# A Seminar on One Exposed Strand: Designing a Minibinder for a Mycobacterial Ligase Domain

Picture a phenylalanine in an exposed strand, its ring open to whatever docks there. It belongs to an AMP-dependent synthetase/ligase domain-containing protein from Mycobacterium.

Target sequence: MVETSISDLLCERASLQPNDTAFTFIDYERDWNGVAETLTWSQLYRRTVNAARALQHCGATGDRAVIMAPQGLDYIVAFLGALHAGQVAVPLGGVSDERVDSVLRDASPTVILTTSSAAETVAGYVKSQSGRPVPSVVEVDLLDLDTQAASGAGGQNRPELAYLQYTSGSTRQPAGVMGSQRNLLANFGQIMSDFCAEYGGSPRRTPPSCRGCRFITTWV

Starting design, a 66-residue minibinder: EERVKISSARITDDGTVIISNGGENKSILAFIAAILLALLSAKFEKDSEKFDKLASKIDKFLKSLQ

Here is the predicted structure of the unmutated complex.
């Protein structure tokens, strides 16, 4: 049975609206007035496919790809590229995310996706992971992502997966409140998985159902 | 015109997503949710109650984590 994936949705959008803007990222950390950067749907798809090809040289289908980068357009390309490559996307909130050590230990990634600005910090975390295979560190912004893709392959006929790991906050809380927060995080993962799986919002009679991106959540 | 707002991300009526690193909450969950909602918006009519309800649920959940 063939299911529509996030990668298939991206490919379709790039075909129908190649020159329309998909994403605008406004960077207030570079300039307090905000610096806008954009990608059209065709640019996003091209970069996604090329990033996926780079990932397939570093790891196999089903491997975990941790994303440890500043939020921005490169992050979007890294996330979608991991899904397109058939790898499990493991997004982190940034390079200084307090969960880094536990996520690297738990996910045992074969590749870490980052940017050149963050690569030195990422290398530091990788070196601290003694006793484990060393993941490849890929600097997405240094890849040649704008080449005309040699493969026009769309998404894959398998579920695209994302893995989300949570830690308790730094503030002491009653046990009941902590349980409620865990339930909310699990609900977010379920909501996103259900939304991605419910392609088009139609009853099951409609042939394709979107497998989308499924979230696997753990409380650590 | 802005159709949906989740944290510092906005999805316009024409399906464009505007994301920034401004504001108080730079949640990776909000960032990922915005990416996924943008890609899925083409499969829902912009006036779909289902899409709006999902976006509202996600926004409420993300705000409760703050």
């Amino acid at each position: 049975m063939v299911e529509t994936s996030i990668s298939d949705l991206l490919c379709e959008r790039a075909s129908l609206q190649p020159n329309d803007t998909a994403f605008t990222f406004i960077d207030y950390e570079r300039d307090w007035n905000g610096v806008a950067e954009t990608l059209t749907w065709s640019q996003l798809y091209r970069r996604t496919v090329n990033a996926a090809r780079a990932l397939q040289h570093c790891g196999a289908t089903g491997d975990r790809a941790v994303i440890m980068a500043p939020q921005g357009l490169d992050y979007i390309v890294a996330f979608l590229g991991a899904l397109h490559a058939g790898q499990v996307a493991v997004p982190l909130g940034g390079v200084s995310d307090e969960r880094v050590d536990s996520v690297l230990r738990d996910a045992s990634p074969t590749v870490i996706l980052t940017t050149s600005s963050a690569a030195e910090t990422v290398a530091g975390y990788v070196k601290s992971q003694s006793g484990r295979p060393v993941p490849s560190v890929v600097e997405v912004d240094l890849l040649d992502l704008d080449t005309q893709a040699a493969s026009g392959a769309g998404g894959q006929n398998r579920p695209e997966l994302a893995y989300l790991q949570y830690t308790s906050g730094s503030t002491r809380q009653p046990a009941g409140v902590m349980g409620s927060q865990r339930n909310l995080l699990a609900n977010f993962g379920q909501i996103m998985s259900d939304f991605c799986a419910e392609y088009g919002g139609s009853p099951r009679r409609t042939p394709p159902s979107c497998r989308g991106c499924r979230f696997i959540t753990t409380w650590v | 015109e802005e159709r949906v707002k989740i944290s510092s991300a906005r999805i316009t009526d024409d399906g464009t997503v505007i994301i920034s690193n401004g504001g108080e909450n730079k949640s990776i969950l909000a960032f990922i949710a915005a990416i996924l909602l943008a890609l899925l918006s083409a499969k829902f009519e912009k006036d779909s109650e289902k899409f709006d309800k999902l976006a509202s649920k996600i926004d409420k959940f993300l705000k409760s984590l703050q």

That ring is the target's Phe23. In the starting model, the binder laid its own strand alongside, with Val17 and Ile19 pairing backbone to backbone with target residues Ala22, Thr24 and Ile26. The binder's first helix crossed over the top, and Ile35 and Ala38 reached Phe23 from there. Around this core the target offered greasy helices, a polar loop at Gln71 and a charged pair, Arg13 and Glu12.

Both the structures and the effects on binding were computational calls, resting on how a structure prediction model judged the interface; nothing was measured. Each variant was compared with the parent, meaning the best design up to that point.

## The Gln71 loop and the start of the first helix

The first variant carried S8N, in a binder loop. Ser8 had no steady contact with the target. The change was predicted to be advantageous, so Asn8 entered the parent. The new side chain only grazed the target's Gln71. Asparagine is longer than serine and also polar, which may suit that neighbor, but so thin a contact hardly explains the gain.

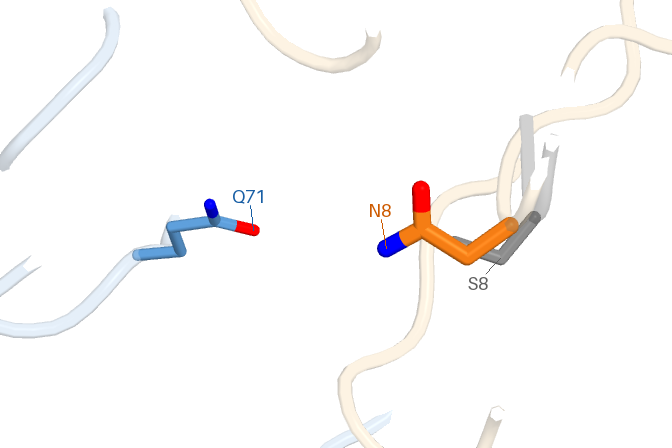
Close-up of S8N, with the old side chain in gray, the new one in orange and the target's Gln71 in blue. The close-ups each come from a single predicted structure, whose polar contacts are dashed; the text counts only contacts that most of the models share.

Next came I28Q, near the start of the binder's first helix. Ile28 lay against the target's Tyr75, Pro91, Leu92 and Gly93. The swap was predicted to be tolerated, no better and no worse, and the parent kept Ile28. Gln28 gave up Tyr75 but hydrogen-bonded to target residues Arg99 and Gln165. Perhaps the new polar contacts offset the lost greasy one.

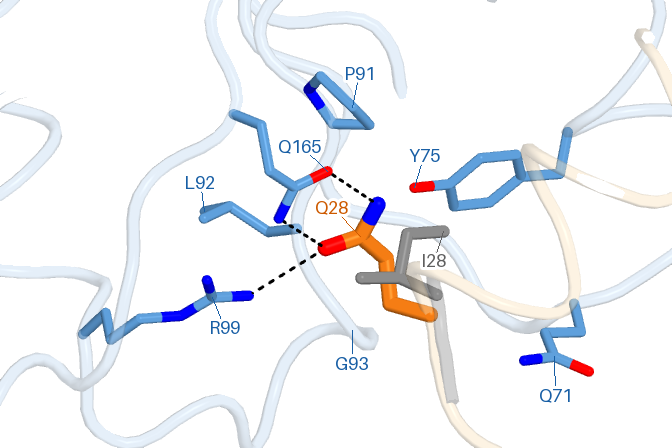
Close-up of I28Q, with the target's Gln71, Tyr75, Pro91, Leu92, Gly93, Arg99 and Gln165 drawn.

The third variant returned to the loop with N8D, replacing the asparagine that brushed Gln71. This too was predicted to be tolerated, and Asn8 stayed. Asp8 had no steady contact with the target at all, so the touch on Gln71 was probably not carrying much weight.

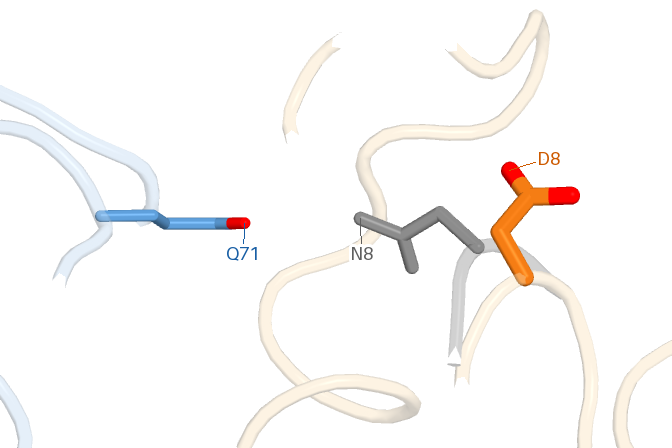
Close-up of N8D, with the target's Gln71 drawn.

Then F31Y, one helical turn along from position 28. Phe31 rested on the target's Gln71, Tyr75 and Ile76. Adding a hydroxyl to that ring was predicted to be damaging, and the parent kept Phe31. Yet Tyr31 held all three neighbors, and its side chain gained a hydrogen bond to the backbone of Gly72. The losses lay elsewhere: binder residues Ile19 and Ala38 let go of Phe23, and Ile28 let go of Pro91. The extra polar group may have cost more than its bond returned, though the contacts don't settle it.

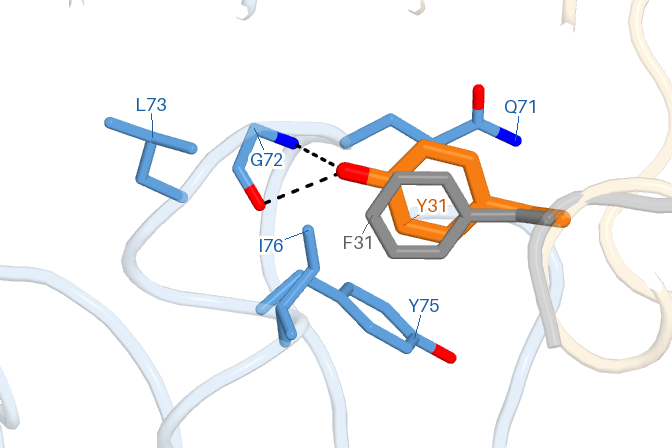
Close-up of F31Y, with the target's Gln71, Gly72, Leu73, Tyr75 and Ile76 drawn.

## The paired strand and the helix above it

Two changes arrived together in the binder's strand: T16S and I18T. The side chain of Thr16 hydrogen-bonded to the backbone of the target's Thr21 and also lay against that residue, while Ile18 covered Ile26. The pair was predicted to be advantageous, and both changes joined the parent. Ser16 now made only light contact with Thr21 and Ala22, whereas Thr18 touched Thr24 as well as Ile26. Threonine has both a methyl and a hydroxyl, which may suit that mixed pair of neighbors. Neither change was tried alone, so the credit stays shared.

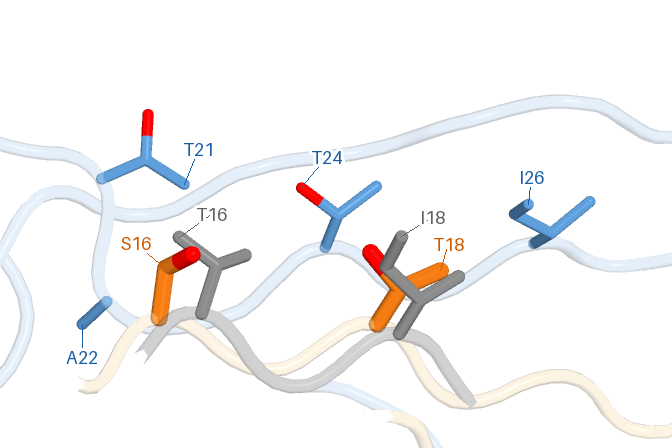
Close-up of T16S and I18T, with the target's Thr21, Ala22, Thr24 and Ile26 drawn.

The following variant combined R10S, I28Q and A38G. Arg10 had no steady contact. Ile28 still covered Tyr75, Pro91, Leu92 and Gly93. Ala38 touched Phe23, and its backbone hydrogen-bonded to the target's Arg13. The trio was predicted to be advantageous, and all three changes were carried forward. Ser10 remained free of the target, Gln28 hydrogen-bonded to Gln165, and Gly38 kept the backbone bond to Arg13 while giving up Phe23. Elsewhere, binder Phe31 reached Phe25. I28Q alone had been neutral on an earlier parent, so the gain may have come from the other two changes or from the combination; the contacts don't say which.

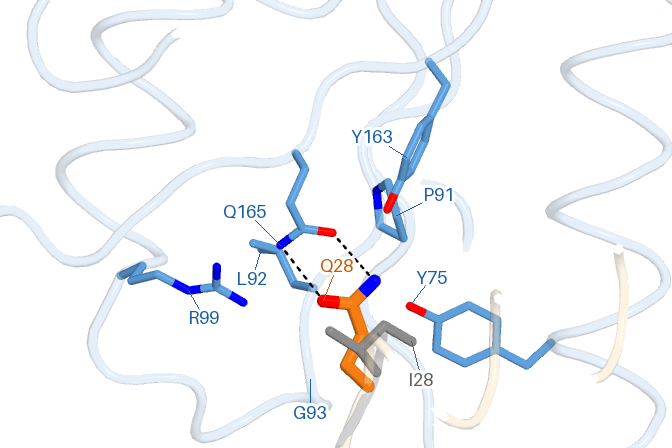
Close-up of I28Q, with the target's Tyr75, Pro91, Leu92, Gly93, Arg99, Tyr163 and Gln165 drawn.

## The strand-to-helix loop and the helix's greasy face

Another trio followed: G22N, L40Y and I58T. Gly22, in a loop, grazed the target's Tyr28. Leu40, on the first helix, rested on Phe195, and Ile58, on the second, covered Phe188 and Ile191. Together they were predicted to be damaging, and the parent stood. Asn22 made fuller contact with Tyr28, but Tyr40 merely brushed Leu9, and Thr58 kept only a trace of Phe188. The salt bridge from binder Lys43 to Glu12 also went. Smaller, more polar Thr58 may have filled the greasy patch less well, but three changes at once left the blame open.

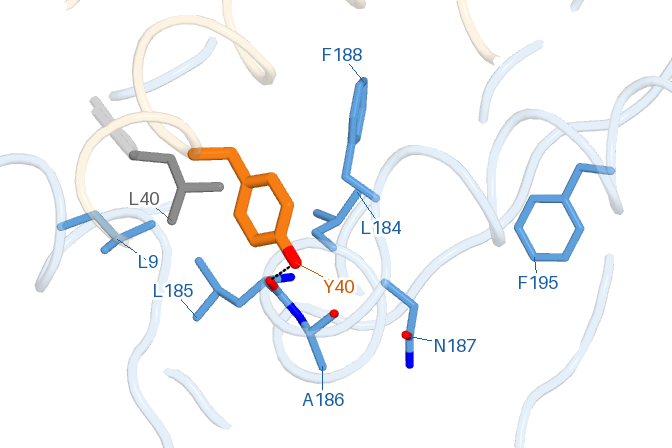
Close-up of L40Y, with the target's Leu9, Leu184, Leu185, Ala186, Asn187, Phe188 and Phe195 drawn.

The next variant kept G22N and L40Y but left Ile58 alone. The old residues were the same: Gly22 beside Tyr28, Leu40 against Phe195. This pair was also predicted to be damaging, and neither change was kept. Tyr40 now found plenty to touch, namely Ile6, Leu9, Leu184 and Leu185, plus a side-chain hydrogen bond to Leu185's backbone. Even so, Phe195 and the Lys43 salt bridge were lost. Tyrosine's bulk may simply have disturbed its surroundings.

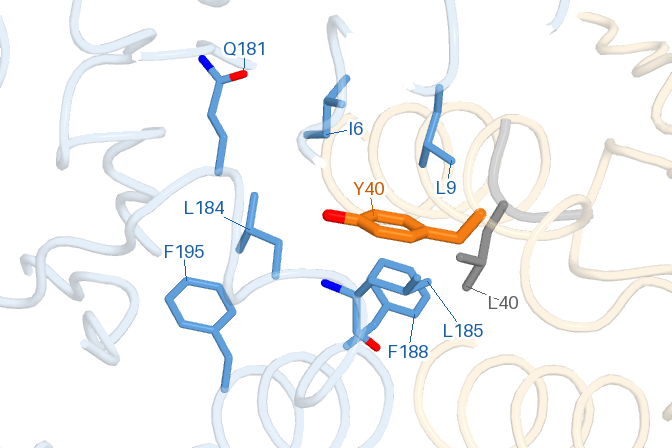
Close-up of L40Y, with the target's Ile6, Leu9, Gln181, Leu184, Leu185, Phe188 and Phe195 drawn.

T12M and E45K came next, one in a binder strand and one in a loop. Neither Thr12 nor Glu45 had steady contact with the target. The pair was predicted to be tolerated, and the parent was unchanged. Met12 and Lys45 found no partners either. Some hydrogen bonds nearby did vanish, including those from Asp14's backbone to Arg13 and Gln17, without shifting the overall call.

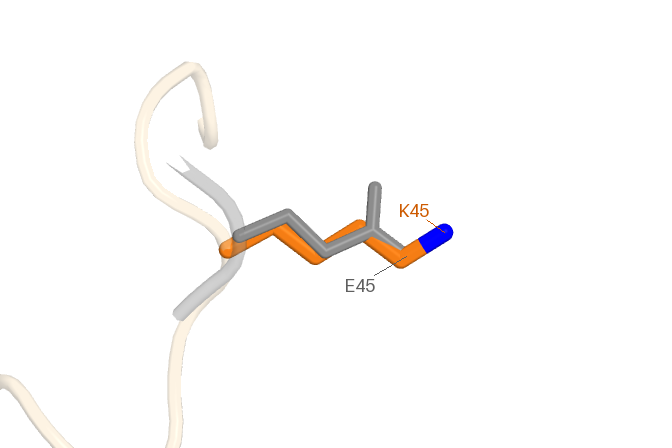
Close-up of E45K, with no target residue close enough to be drawn.

Three first-helix changes followed: Q28N, L36K and G38Q. Gln28 touched Pro91, Leu92 and Gly93 and bonded to Gln165; Leu36 sat among Ile6, Phe79 and Met192; Gly38's backbone held Arg13. The set was predicted to be severely damaging, and none was kept. The binder shifted in the model. Asn28 swapped its Gln165 bond for ones to Tyr75 and the backbone of Leu92, Lys36 touched only Leu184, and Gln38 lay against Phe23 and Trp41. A charged lysine in place of a greasy leucine is a plausible culprit, but it was not isolated.

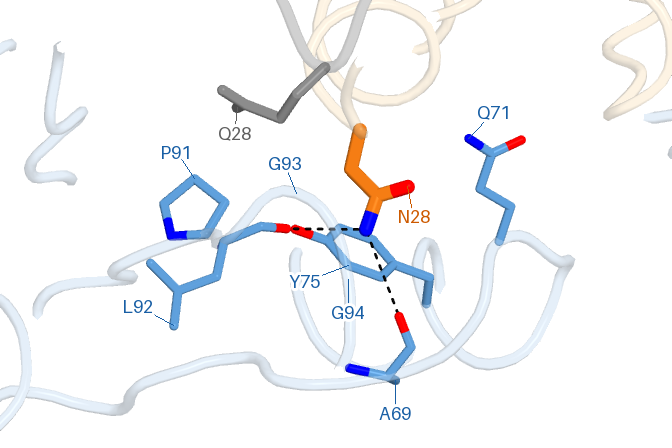
Close-up of Q28N, with the target's Ala69, Gln71, Tyr75, Pro91, Leu92, Gly93 and Gly94 drawn.

G22N was then tried by itself, against the same light contact with Tyr28. Alone, it was predicted to be tolerated, and Gly22 remained. Asn22 again lay more fully against Tyr28, with no net benefit. This comparison pointed to L40Y as the likely source of trouble in the earlier pair.

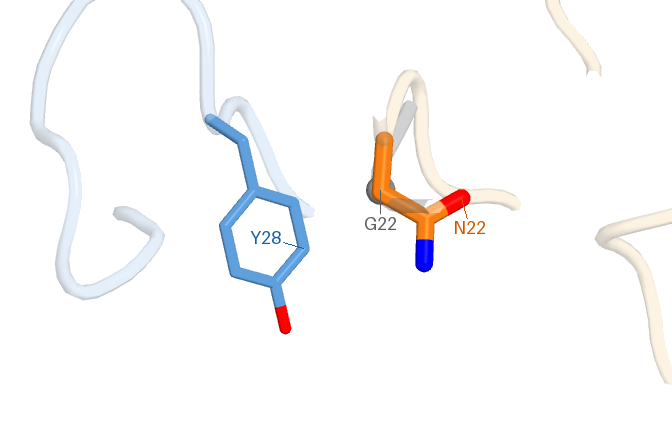
Close-up of G22N, with the target's Tyr28 drawn.

The next variant paired F31S with L37Y. Phe31 covered Phe25, Gln71, Tyr75 and Ile76, while Leu37 had no steady contact. Together they were predicted to be severely damaging, and the parent kept both old residues. Ser31 only skimmed Gln71, Tyr37 found nothing, and the binder moved. Serine is too small to replace an aromatic ring here, a likely reason, though L37Y was never tested separately.

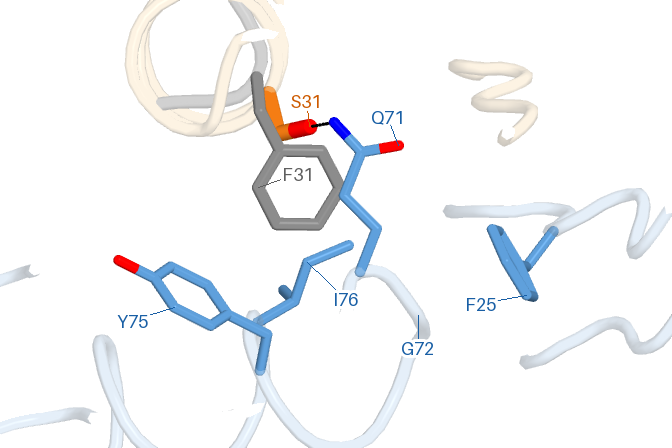
Close-up of F31S, with the target's Phe25, Gln71, Gly72, Tyr75 and Ile76 drawn.

## The helix's charged end

Q28I, L29N and K43E formed the next set. Gln28 had its Pro91, Leu92, Gly93 and Gln165 contacts, Leu29 lay against Gln165, Leu185 and Phe188, and Lys43 touched Leu9 while forming a salt bridge with Glu12. The prediction was severely damaging, and nothing was carried forward. Ile28 regained Tyr75 but lost Pro91 and Gln165. Asn29 kept only a hydrogen bond to Gln165, and Glu43 sat near the like-charged Glu12. Lost greasy cover and charge repulsion may both have contributed.

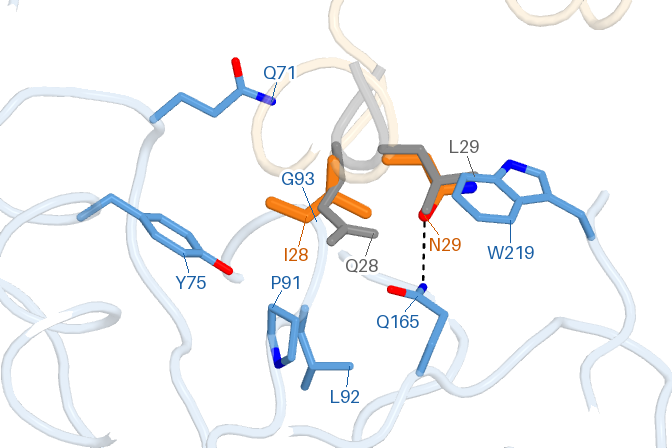
Close-up of Q28I and L29N, with the target's Gln71, Tyr75, Pro91, Leu92, Gly93, Gln165 and Trp219 drawn.

K43R and F44V tested the helix end again. Lys43 still held Leu9 and Glu12, and Phe44, in the loop just after, rested on Tyr199. The pair was predicted to be severely damaging, and the parent stayed put. Arg43 kept both the Leu9 contact and the salt bridge, while Val44 scarcely reached Tyr199 and the binder shifted. Losing the aromatic ring looked the likelier problem, but the two changes were not separated.

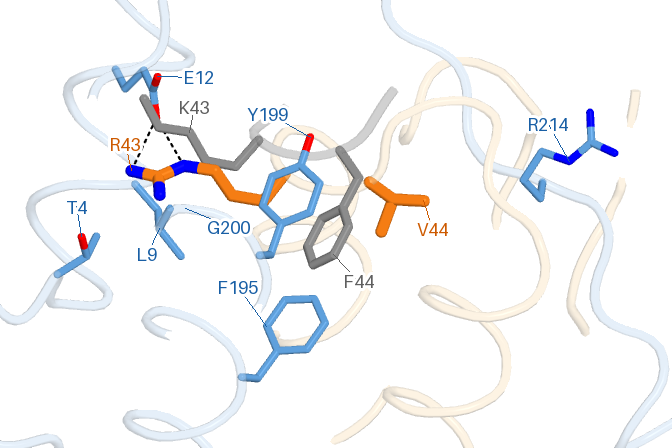
Close-up of K43R and F44V, with the target's Thr4, Leu9, Glu12, Phe195, Tyr199, Gly200 and Arg214 drawn.

The last variant was K43E alone, replacing the same Lys43 and its salt bridge to Glu12. It was predicted to be damaging, and Lys43 remained. Glu43 still touched Leu9, but two negative charges now sat close together, and their repulsion is the likely reason.

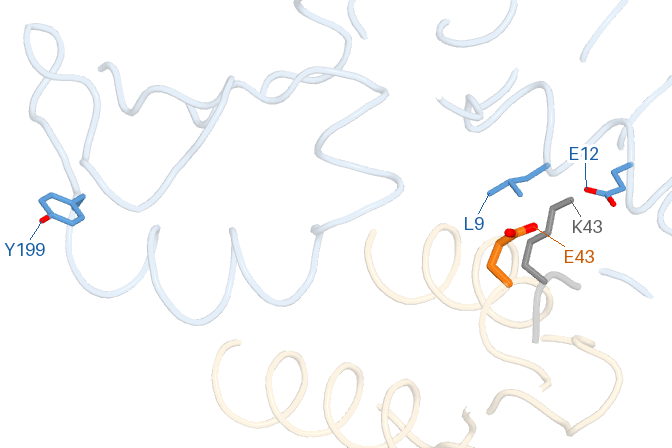
Close-up of K43E, with the target's Leu9, Glu12 and Tyr199 drawn.

The overall best was therefore the parent set by the R10S, I28Q and A38G variant. It carried those changes plus S8N, T16S and I18T, and was predicted to be far better than the starting design.

Final design: EERVKISNASITDDGSVTISNGGENKSQLAFIAAILLGLLSAKFEKDSEKFDKLASKIDKFLKSLQ

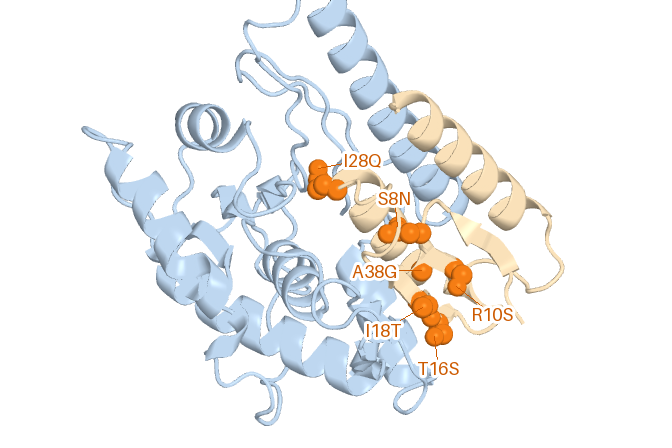
The whole final complex, with the target in pale blue, the binder in pale orange and the side chains that differ from the start as orange spheres.

## What this target wants from a binder

The predictions favored a strand that pairs with target residues 22 to 26, as Val17 and Ile19 did throughout the parents. Beside it, Ser16 and Thr18 were favored as a pair.

On the first helix, position 31 wanted a plain phenylalanine: tyrosine was predicted to be damaging, and serine fared worse still, though in company. Position 40 favored leucine over tyrosine. Positions 29 and 36 probably want greasy side chains too, since polar or charged replacements appeared only in severely damaging sets. Position 28 was more forgiving, with isoleucine and glutamine about equal when compared directly.

At position 43, facing Glu12, the predictions favored a positive charge and disfavored a negative one. Arginine kept the salt bridge, but its own effect remains unknown. Next door, Phe44 is probably worth keeping for Tyr199.

At the edges, asparagine at position 8 was favored over serine, and aspartate did as well; position 22 accepted glycine or asparagine. The broad advice is to keep the greasy face greasy, match charge with opposite charge, and not assume that an extra hydrogen bond will pay for a disturbed fit.